Designing a minibinder for a CheY-like receiver domain

The target is a CheY-like response regulator receiver domain from Methanomicrobiales, and the binder is an 88-residue miniprotein. All structures and outcomes described here are computed, and none has been measured in an experiment.

Target sequence: MSGILVVDDKPAHRDQIAEILTNAGYLVTGKASSGAEAITMFHQMEPDLVTLDLIMPDMNGMDLLRIMKGTSPMVSFLICTSICHEMIADLAKRSGADALFHKPISDSSLLAAVSKILGAPHQEKEA

Starting binder sequence: GPEYKVSKEELKEIFEAIVEKLKEKGPEFEKVVEQIKEKEEEIESPPDLYMAVMNIVSGQKIPGEEKKEQYEYIAELLSEVLDEFEKR

Backbone model:
Amino acid sequence: MSGILVVDDKPAHRDQIAEILTNAGYLVTGKASSGAEAITMFHQMEPDLVTLDLIMPDMNGMDLLRIMKGTSPMVSFLICTSICHEMIADLAKRSGADALFHKPISDSSLLAAVSKILGAPHQEKEA
Amino acid sequence: GPEYKVSKEELKEIFEAIVEKLKEKGPEFEKVVEQIKEKEEEIESPPDLYMAVMNIVSGQKIPGEEKKEQYEYIAELLSEVLDEFEKR
């Protein structure tokens, strides 16, 4: 089982990220609007990759990252957030993030990062 | 990899700048300031300070803005203070 969990409390941002990924052929298995919902879905779905905003209504996103990474060290994490200071980026990477992007993120930047982590989209197309 | 660190003297200056800015933001942050000061000796780096302030704000009922906006304010505030120190 593989898939991507998208975590962002703003519907427009969450849906935009999910649409970019699905249009490129990646499987989005869940969309969470809060830290609590994300933890539940993370456990149930066992995604290969999580995209995560650090700023959420119910918990510090850095704590959420640490919880998820501590539970499943093999899962990859991309941070997509409005906070861009080097200290915060360094802390996120030390907490288990594979990369951090400053919003707004372009389609190409997101897809390049996802492709680096997951490879080509999970499809049945063969050469 | 290495942690983001500053000298003890720089950390004290950063800490005091954060406390001052929170006091200027408004009286609703008074309990946050008190709890941050109680943890001063446990904070050994700017990442420690960030996590301490965010966790204190998470556990407080602060009138006014929503919790998300409070987190965003704290992250921006710390970032601004650190930028000023790094450009010196």
């Amino acid at each position: 089982m593989s898939g991507i969990l998208v975590v962002d409390d703003k519907p427009a941002h969450r849906d935009q990220i999910a649409e970019i990924l699905t249009n490129a052929g990646y499987l989005v298995t869940g969309k969470a609007s809060s830290g609590a919902e994300a933890i539940t879905m993370f456990h149930q779905m066992e995604p290969d990759l999580v995209t995560l905003d650090l700023i959420m209504p119910d918990m510090n996103g850095m704590d959420l990252l640490r919880i998820m990474k501590g539970t499943s060290p093999m899962v990859s994490f991309l941070i997509c957030t409005s906070i861009c200071h080097e200290m915060i980026a360094d802390l996120a990477k030390r907490s288990g993030a594979d990369a951090l992007f400053h919003k707004p993120i372009s389609d190409s930047s997101l897809l390049a990062a996802v492709s680096k982590i997951l490879g080509a989209p999970h499809q049945e197309k063969e050469a | 990899g290495p942690e983001y660190k500053v000298s003890k003297e720089e950390l004290k200056e950063i800490f005091e700048a954060i406390v001052e800015k929170l006091k200027e933001k408004g009286p609703e942050f008074e309990k946050v300031v008190e709890q941050i000061k109680e943890k001063e000796e446990e904070i050994e780096s700017p990442p420690d300070l960030y996590m301490a302030v965010m966790n204190i704000v998470s556990g407080q009922k602060i009138p006014g803005e929503e919790k998300k906006e409070q987190y965003e304010y704290i992250a921006e505030l710390l970032s601004e203070v650190l930028d000023e120190f790094e450009k010196r």

The site spans target helices and loops. It includes a hydrophobic patch (M62, M87, I88, L91), the neighboring I83 and H85, and a loop running from I55 to N60, with charged D9, K10 and R94 also close to the binder. The starting binder meets it with helices 3 and 4 and an N-terminal loop. Every substitution is in the binder, and each candidate is compared with the parent sequence, the best design up to that point.

Candidate 1. What happens with M54->F and S79->G? Result: Predicted affinity decreases sharply. Binder F54 lies against target N60, as the methionine did, while G79 trades side-chain packing on target H85 for a backbone hydrogen bond. Binder K68 and Y71 lose target M56 and M59, respectively. Glycine tends to destabilize helices and may contribute, but the two effects cannot be separated.

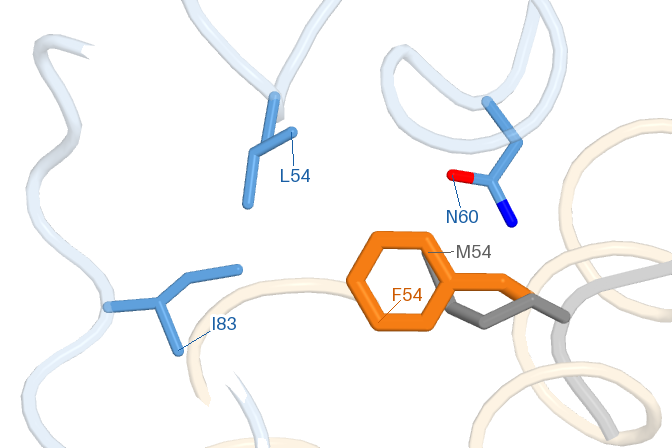
M54->F near target L54, N60 and I83, with the old side chain gray, the new one orange and target residues blue. Here and below, any dashes link polar atoms that lie close in one sampled model; some don't hold up in repeat predictions, and the text doesn't count them.

Candidate 2. How do P2->S, K68->M, S79->T and L82->F fare together? Result: The candidate scores far below the parent sequence. Binder K68 had formed a salt bridge with target D9 and packed on I55 and M56; neutral M68 only grazes K10. Binder F82 keeps target M87 but loses H85, which T79 hardly reaches, and S2 makes no lasting contact. The binder shifts, taking its Y50 and M51 off target L91. Losing the charge pair is one plausible cost among several.

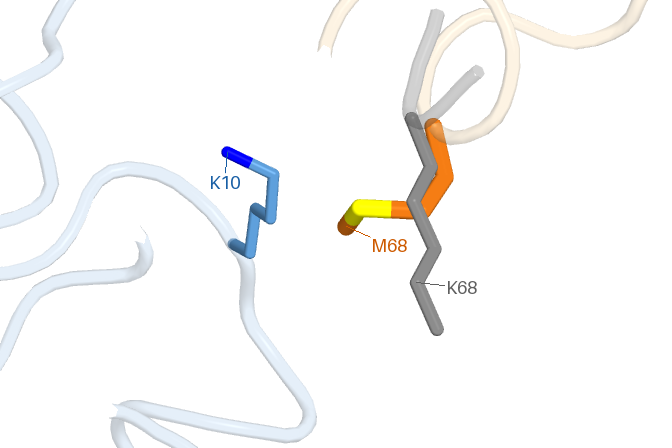
K68->M near target K10, with the old binder superimposed on the new pose.

Candidate 3. What is the effect of Y4->K with L82->E? Result: The modelled interface deteriorates markedly. Binder Y4 and L82 both covered target H85 and M87. Now K4 has no stable contact, and E82 only brushes M87. Charged groups are costly to strip of water, so they probably make poor partners for this methionine.

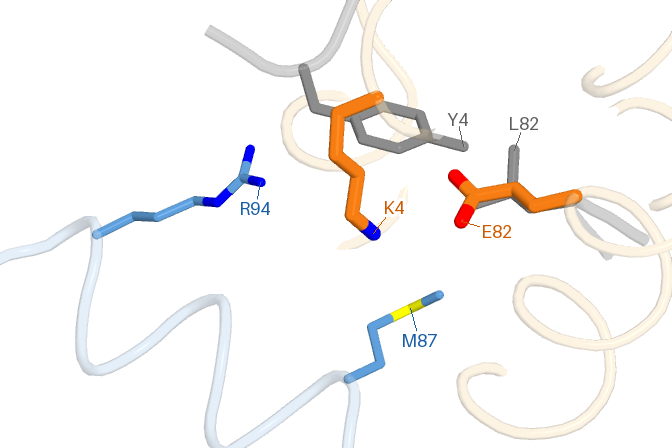
Y4->K and L82->E near target M87 and R94, with the old binder superimposed on the new pose.

Candidate 4. What follows from P47->I and A75->V? Result: This pair is predicted to be deleterious. The larger side chains reach the same partners as before: target M87 and L91 for binder I47, and target I83 for binder V75. Elsewhere, binder N55 gains a hydrogen bond to target D63, but binder E65 approaches the like-charged target D9. The added bulk may simply fit less well.

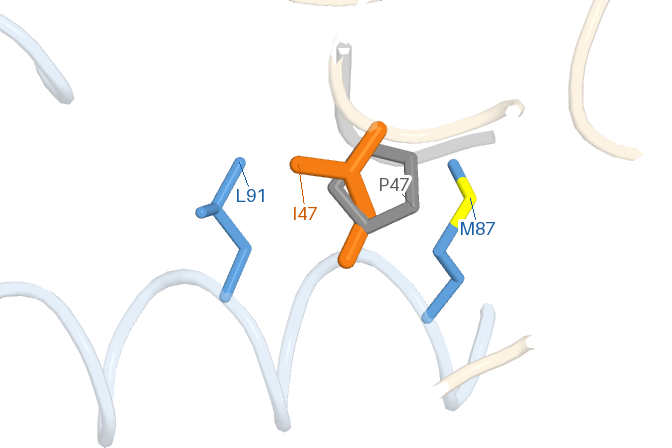
P47->I beside target M87 and L91.

Candidate 5. How does M54->F do when paired with S79->T? Result: It scores far below the parent sequence. The old side chains rested on target N60 and H85, but this candidate cannot be placed reliably on the target, so there are no new contacts to explain the drop.

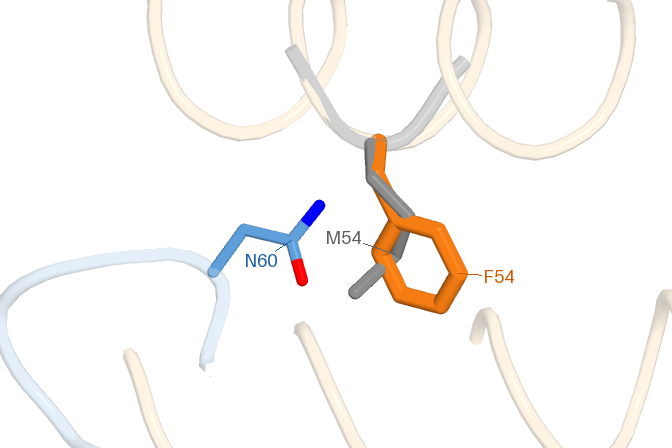
M54->F near target N60, with the candidate superimposed on the parent's pose.

Candidate 6. What about P47->I with K67->V? Result: There is a large decrease in predicted affinity. Binder I47 retains the proline's partners, target M87 and L91, and V67 gives up a marginal contact with target P57. Binder Y50 comes off target M87, and binder E3 no longer packs on target R94. Isoleucine might disturb its neighbors, although the local contacts say little about so large a loss.

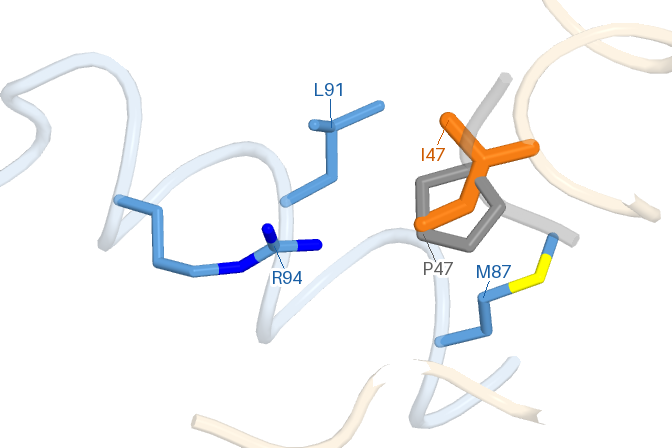
P47->I with target M87, L91 and R94.

Candidate 7. Where do Y50->A and A75->V take the design? Result: The combination is predicted to be strongly deleterious. Binder Y50 spanned target M87, I88 and L91, whereas alanine reaches only M87. Binder V75 stays on target I83. Removing the ring probably leaves the hydrophobic patch poorly covered, though the valine may share the blame.

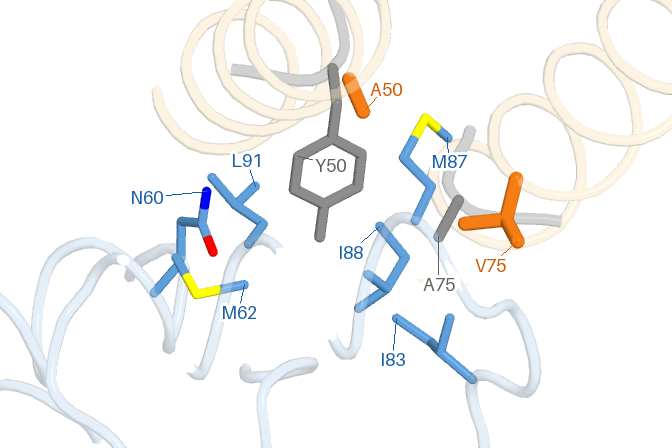
Y50->A and A75->V with target M62, I83, M87, I88 and L91.

Candidate 8. What do P46->R and E72->K do? Result: The modelled interface deteriorates substantially. Binder R46 packs on target M87, which the proline only skimmed, and K72 loses the glutamate's faint contacts with target I55 and S82. The pose changes, with binder Y50 leaving target L91 and binder M51 leaving target M62 and L91. The new contacts apparently do not repay this loss of hydrophobic packing.

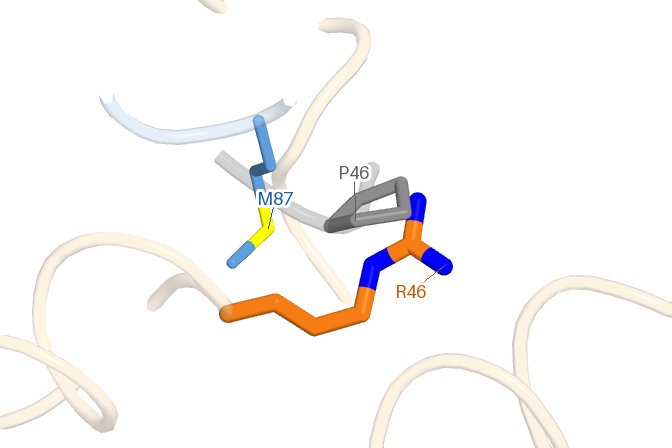
P46->R beside target M87.

Candidate 9. How does M54->F combine with Y71->I? Result: Predicted affinity decreases steeply. Binder F54 adds target L54 and I83 to its N60 contact, while I71 exchanges target M59 for I55 and I83. The binder repositions, however, and its K68 no longer packs on target D9. Extra contacts need not help when the rest of the interface moves.

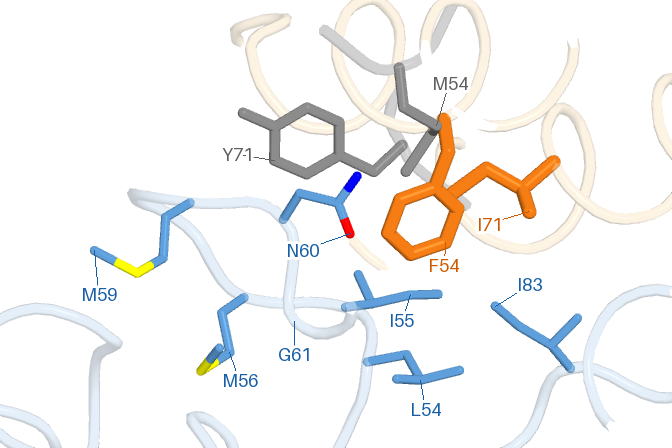
M54->F and Y71->I with target L54, I55, M59, N60 and I83.

Candidate 10. What comes of P47->A and G64->L? Result: The candidate scores above the parent sequence and takes its place. Binder A47 keeps target L91 while releasing M87. Where binder G64 had no regular partner, leucine packs on target P57 and D58, and binder Y71 and E72 now also meet target I55. Leucine offers nonpolar surface to the proline ring, and both new residues favor helices, so either could contribute.

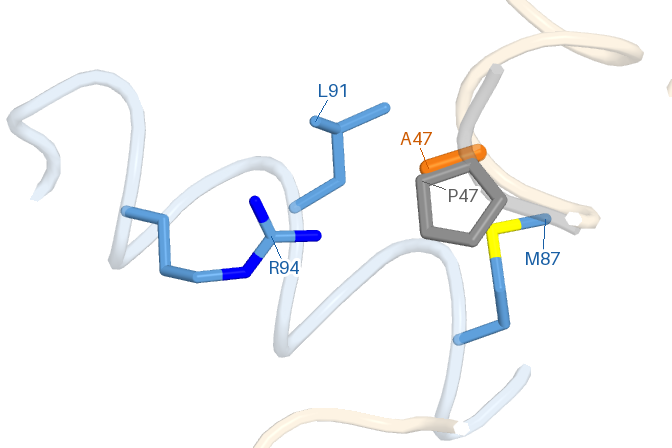
P47->A with target M87, L91 and R94.

Candidate 11. How does the new parent respond to V81->I and E86->D? Result: The modelled interface improves, and both substitutions are carried forward. Binder E86 sat near the target's own E86, a like charge. The shorter D86 avoids that encounter and hydrogen bonds to target H85, although binder S79 loosens its hold on this histidine. Binder position 81 has no persistent target contact before or after, so any effect there is likely indirect.

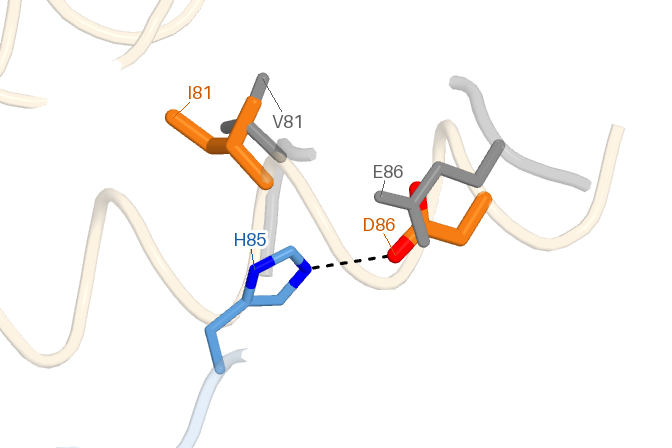
E86->D and V81->I, shown with target H85.

Candidate 12. What is the outcome of Y50->W, E69->K, L78->F and D86->E? Result: Predicted affinity decreases. Binder W50 holds target M87, I88 and L91 but swaps M62 for I83. Binder F78 scarcely meets target M87, on which the leucine packed, and position 69 remains out of contact. Binder E86 keeps the hydrogen bond to target H85 yet again lies near target E86, suggesting that aspartate's advantage may lie in reduced repulsion.

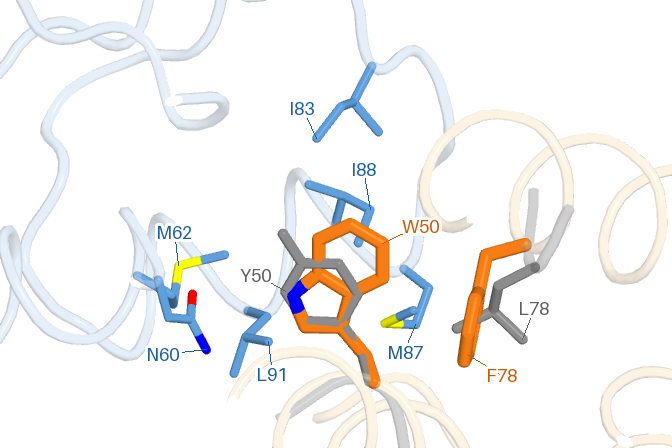
Y50->W and L78->F with target M62, I83, M87, I88 and L91.

Candidate 13. What happens with L64->A and L82->M? Result: These substitutions are predicted to be highly deleterious. Binder A64 loses target D58 and only just reaches P57. Binder M82 keeps target H85 but not M87, from which binder Y50 also withdraws. Packing thins at both ends of the site, and either loss could matter.

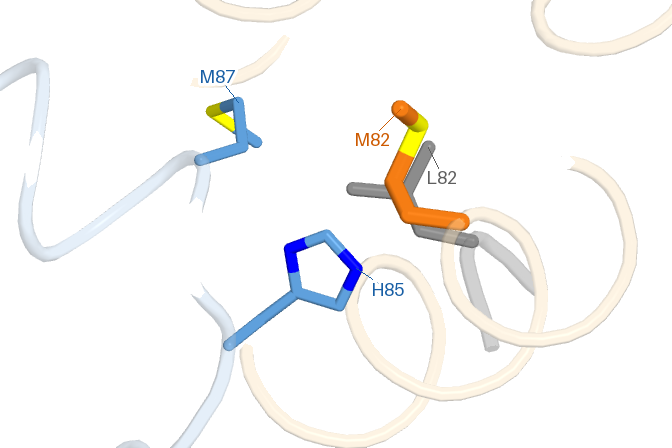
L82->M beside target H85 and M87.

Candidate 14. How do A47->V and A75->E perform? Result: The candidate scores far below the parent sequence. Binder V47 adds target M87 to L91, and E75 adds target I55 to I83. Yet this puts a carboxylate against two isoleucines, probably an unfavorable setting. Binder Y4 also loses its packing on target E86 and D90, along with a backbone hydrogen bond to D90.

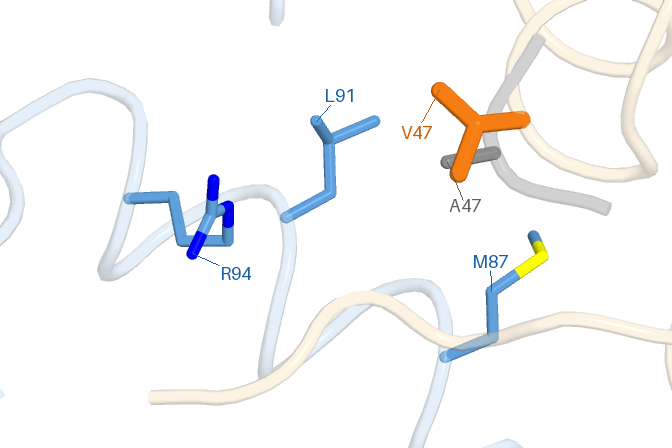
A47->V with target M87, L91 and R94.

Candidate 15. What about S58->A together with L82->V? Result: The modelled interface deteriorates greatly. Binder A58 settles on target M59, which serine touched only lightly. Binder V82 retains target H85 but loses M87, while binder Y4 and Y50 detach from target D90 and M62, respectively. Leucine's shape may be what lets position 82 bridge the histidine and methionine.

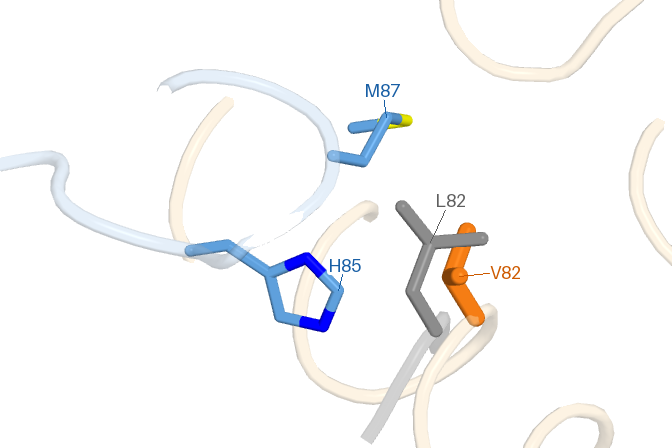
L82->V beside target H85 and M87.

Candidate 16. What do E3->D, L64->Y, K67->R and D83->R do as a set? Result: They are predicted to be deleterious. Binder D3 preserves the salt bridge to target R94. Binder Y64 keeps target P57 and trades D58 for a hydrogen bond to D9, while binder K68 stops packing on that aspartate. Binder R67 bonds to the backbone of target P57, and R83 replaces a hydrogen bond to target H85 with packing and a bond to the C84 backbone. These polar gains may not offset the lost contacts, including binder M54 on target N60.

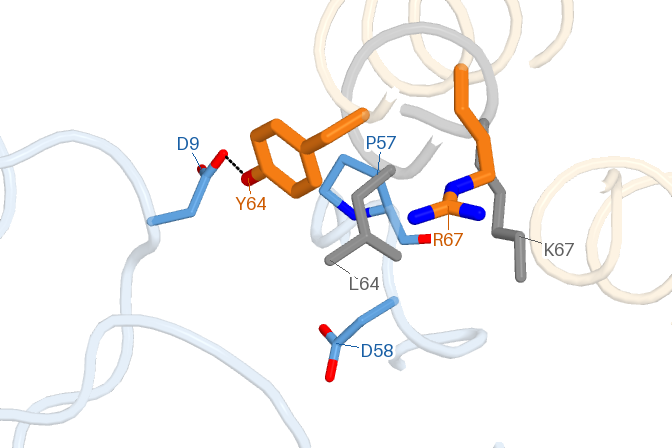
L64->Y and K67->R near target D9, P57 and D58.

Candidate 17. How do S58->N, Y71->A, S79->V and D83->E fare? Result: Predicted affinity increases, and all four are kept. Binder N58 and V79 turn glancing contacts into packing on target M59 and H85, respectively. Binder A71 gives up the tyrosine's packing on target I55, M56 and M59 and its hydrogen bond to the N60 backbone, while E83 loses the hydrogen bond to target H85. Removing the ring may let binder K68 reach target M56, as it now does, but the contacts only partly explain the gain.

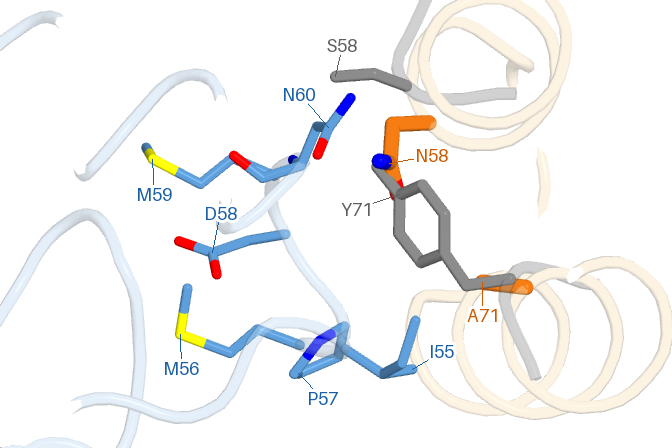
Y71->A and S58->N along the target loop from I55 to N60.

Candidate 17 is the best design overall and scores far above the start, with a confidently modelled interface. It carries P47->A, S58->N, G64->L, Y71->A, S79->V, V81->I, D83->E and E86->D.

Final binder sequence: GPEYKVSKEELKEIFEAIVEKLKEKGPEFEKVVEQIKEKEEEIESPADLYMAVMNIVNGQKIPLEEKKEQAEYIAELLVEILEEFDKR

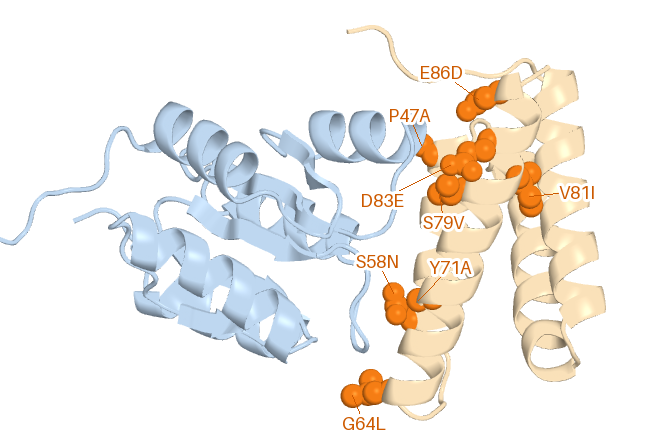
The final complex, with the target pale blue, the binder pale orange and side chains that differ from the start as orange spheres.

What does this target want from a binder? Every candidate combines substitutions, so preferences at single positions remain inferences. The predictions favor covering target M87, I88 and L91 with binder Y50, supported by M51 on target M62 and L91, and by Y4 and L82 across target H85 and M87. Small alanines suit binder positions 47 and 75. Along the target's I55 to N60 loop, the favored binder residues are M54, N58 and a nonpolar L64, with no ring required at 71.

Around this packing, the predictions favor salt bridges from binder E3, K68 and E72 to target R94, D9 and K10, respectively. Target H85 is well served by binder V79 and the short, acidic D86. The changes to avoid, as far as these predictions go, are phenylalanine at binder position 54, beta-branched residues at 47 or 75, replacing Y50 or L82, and charges against the target's hydrophobic side chains. Added contacts are a poor guide when they come at the cost of the existing pose.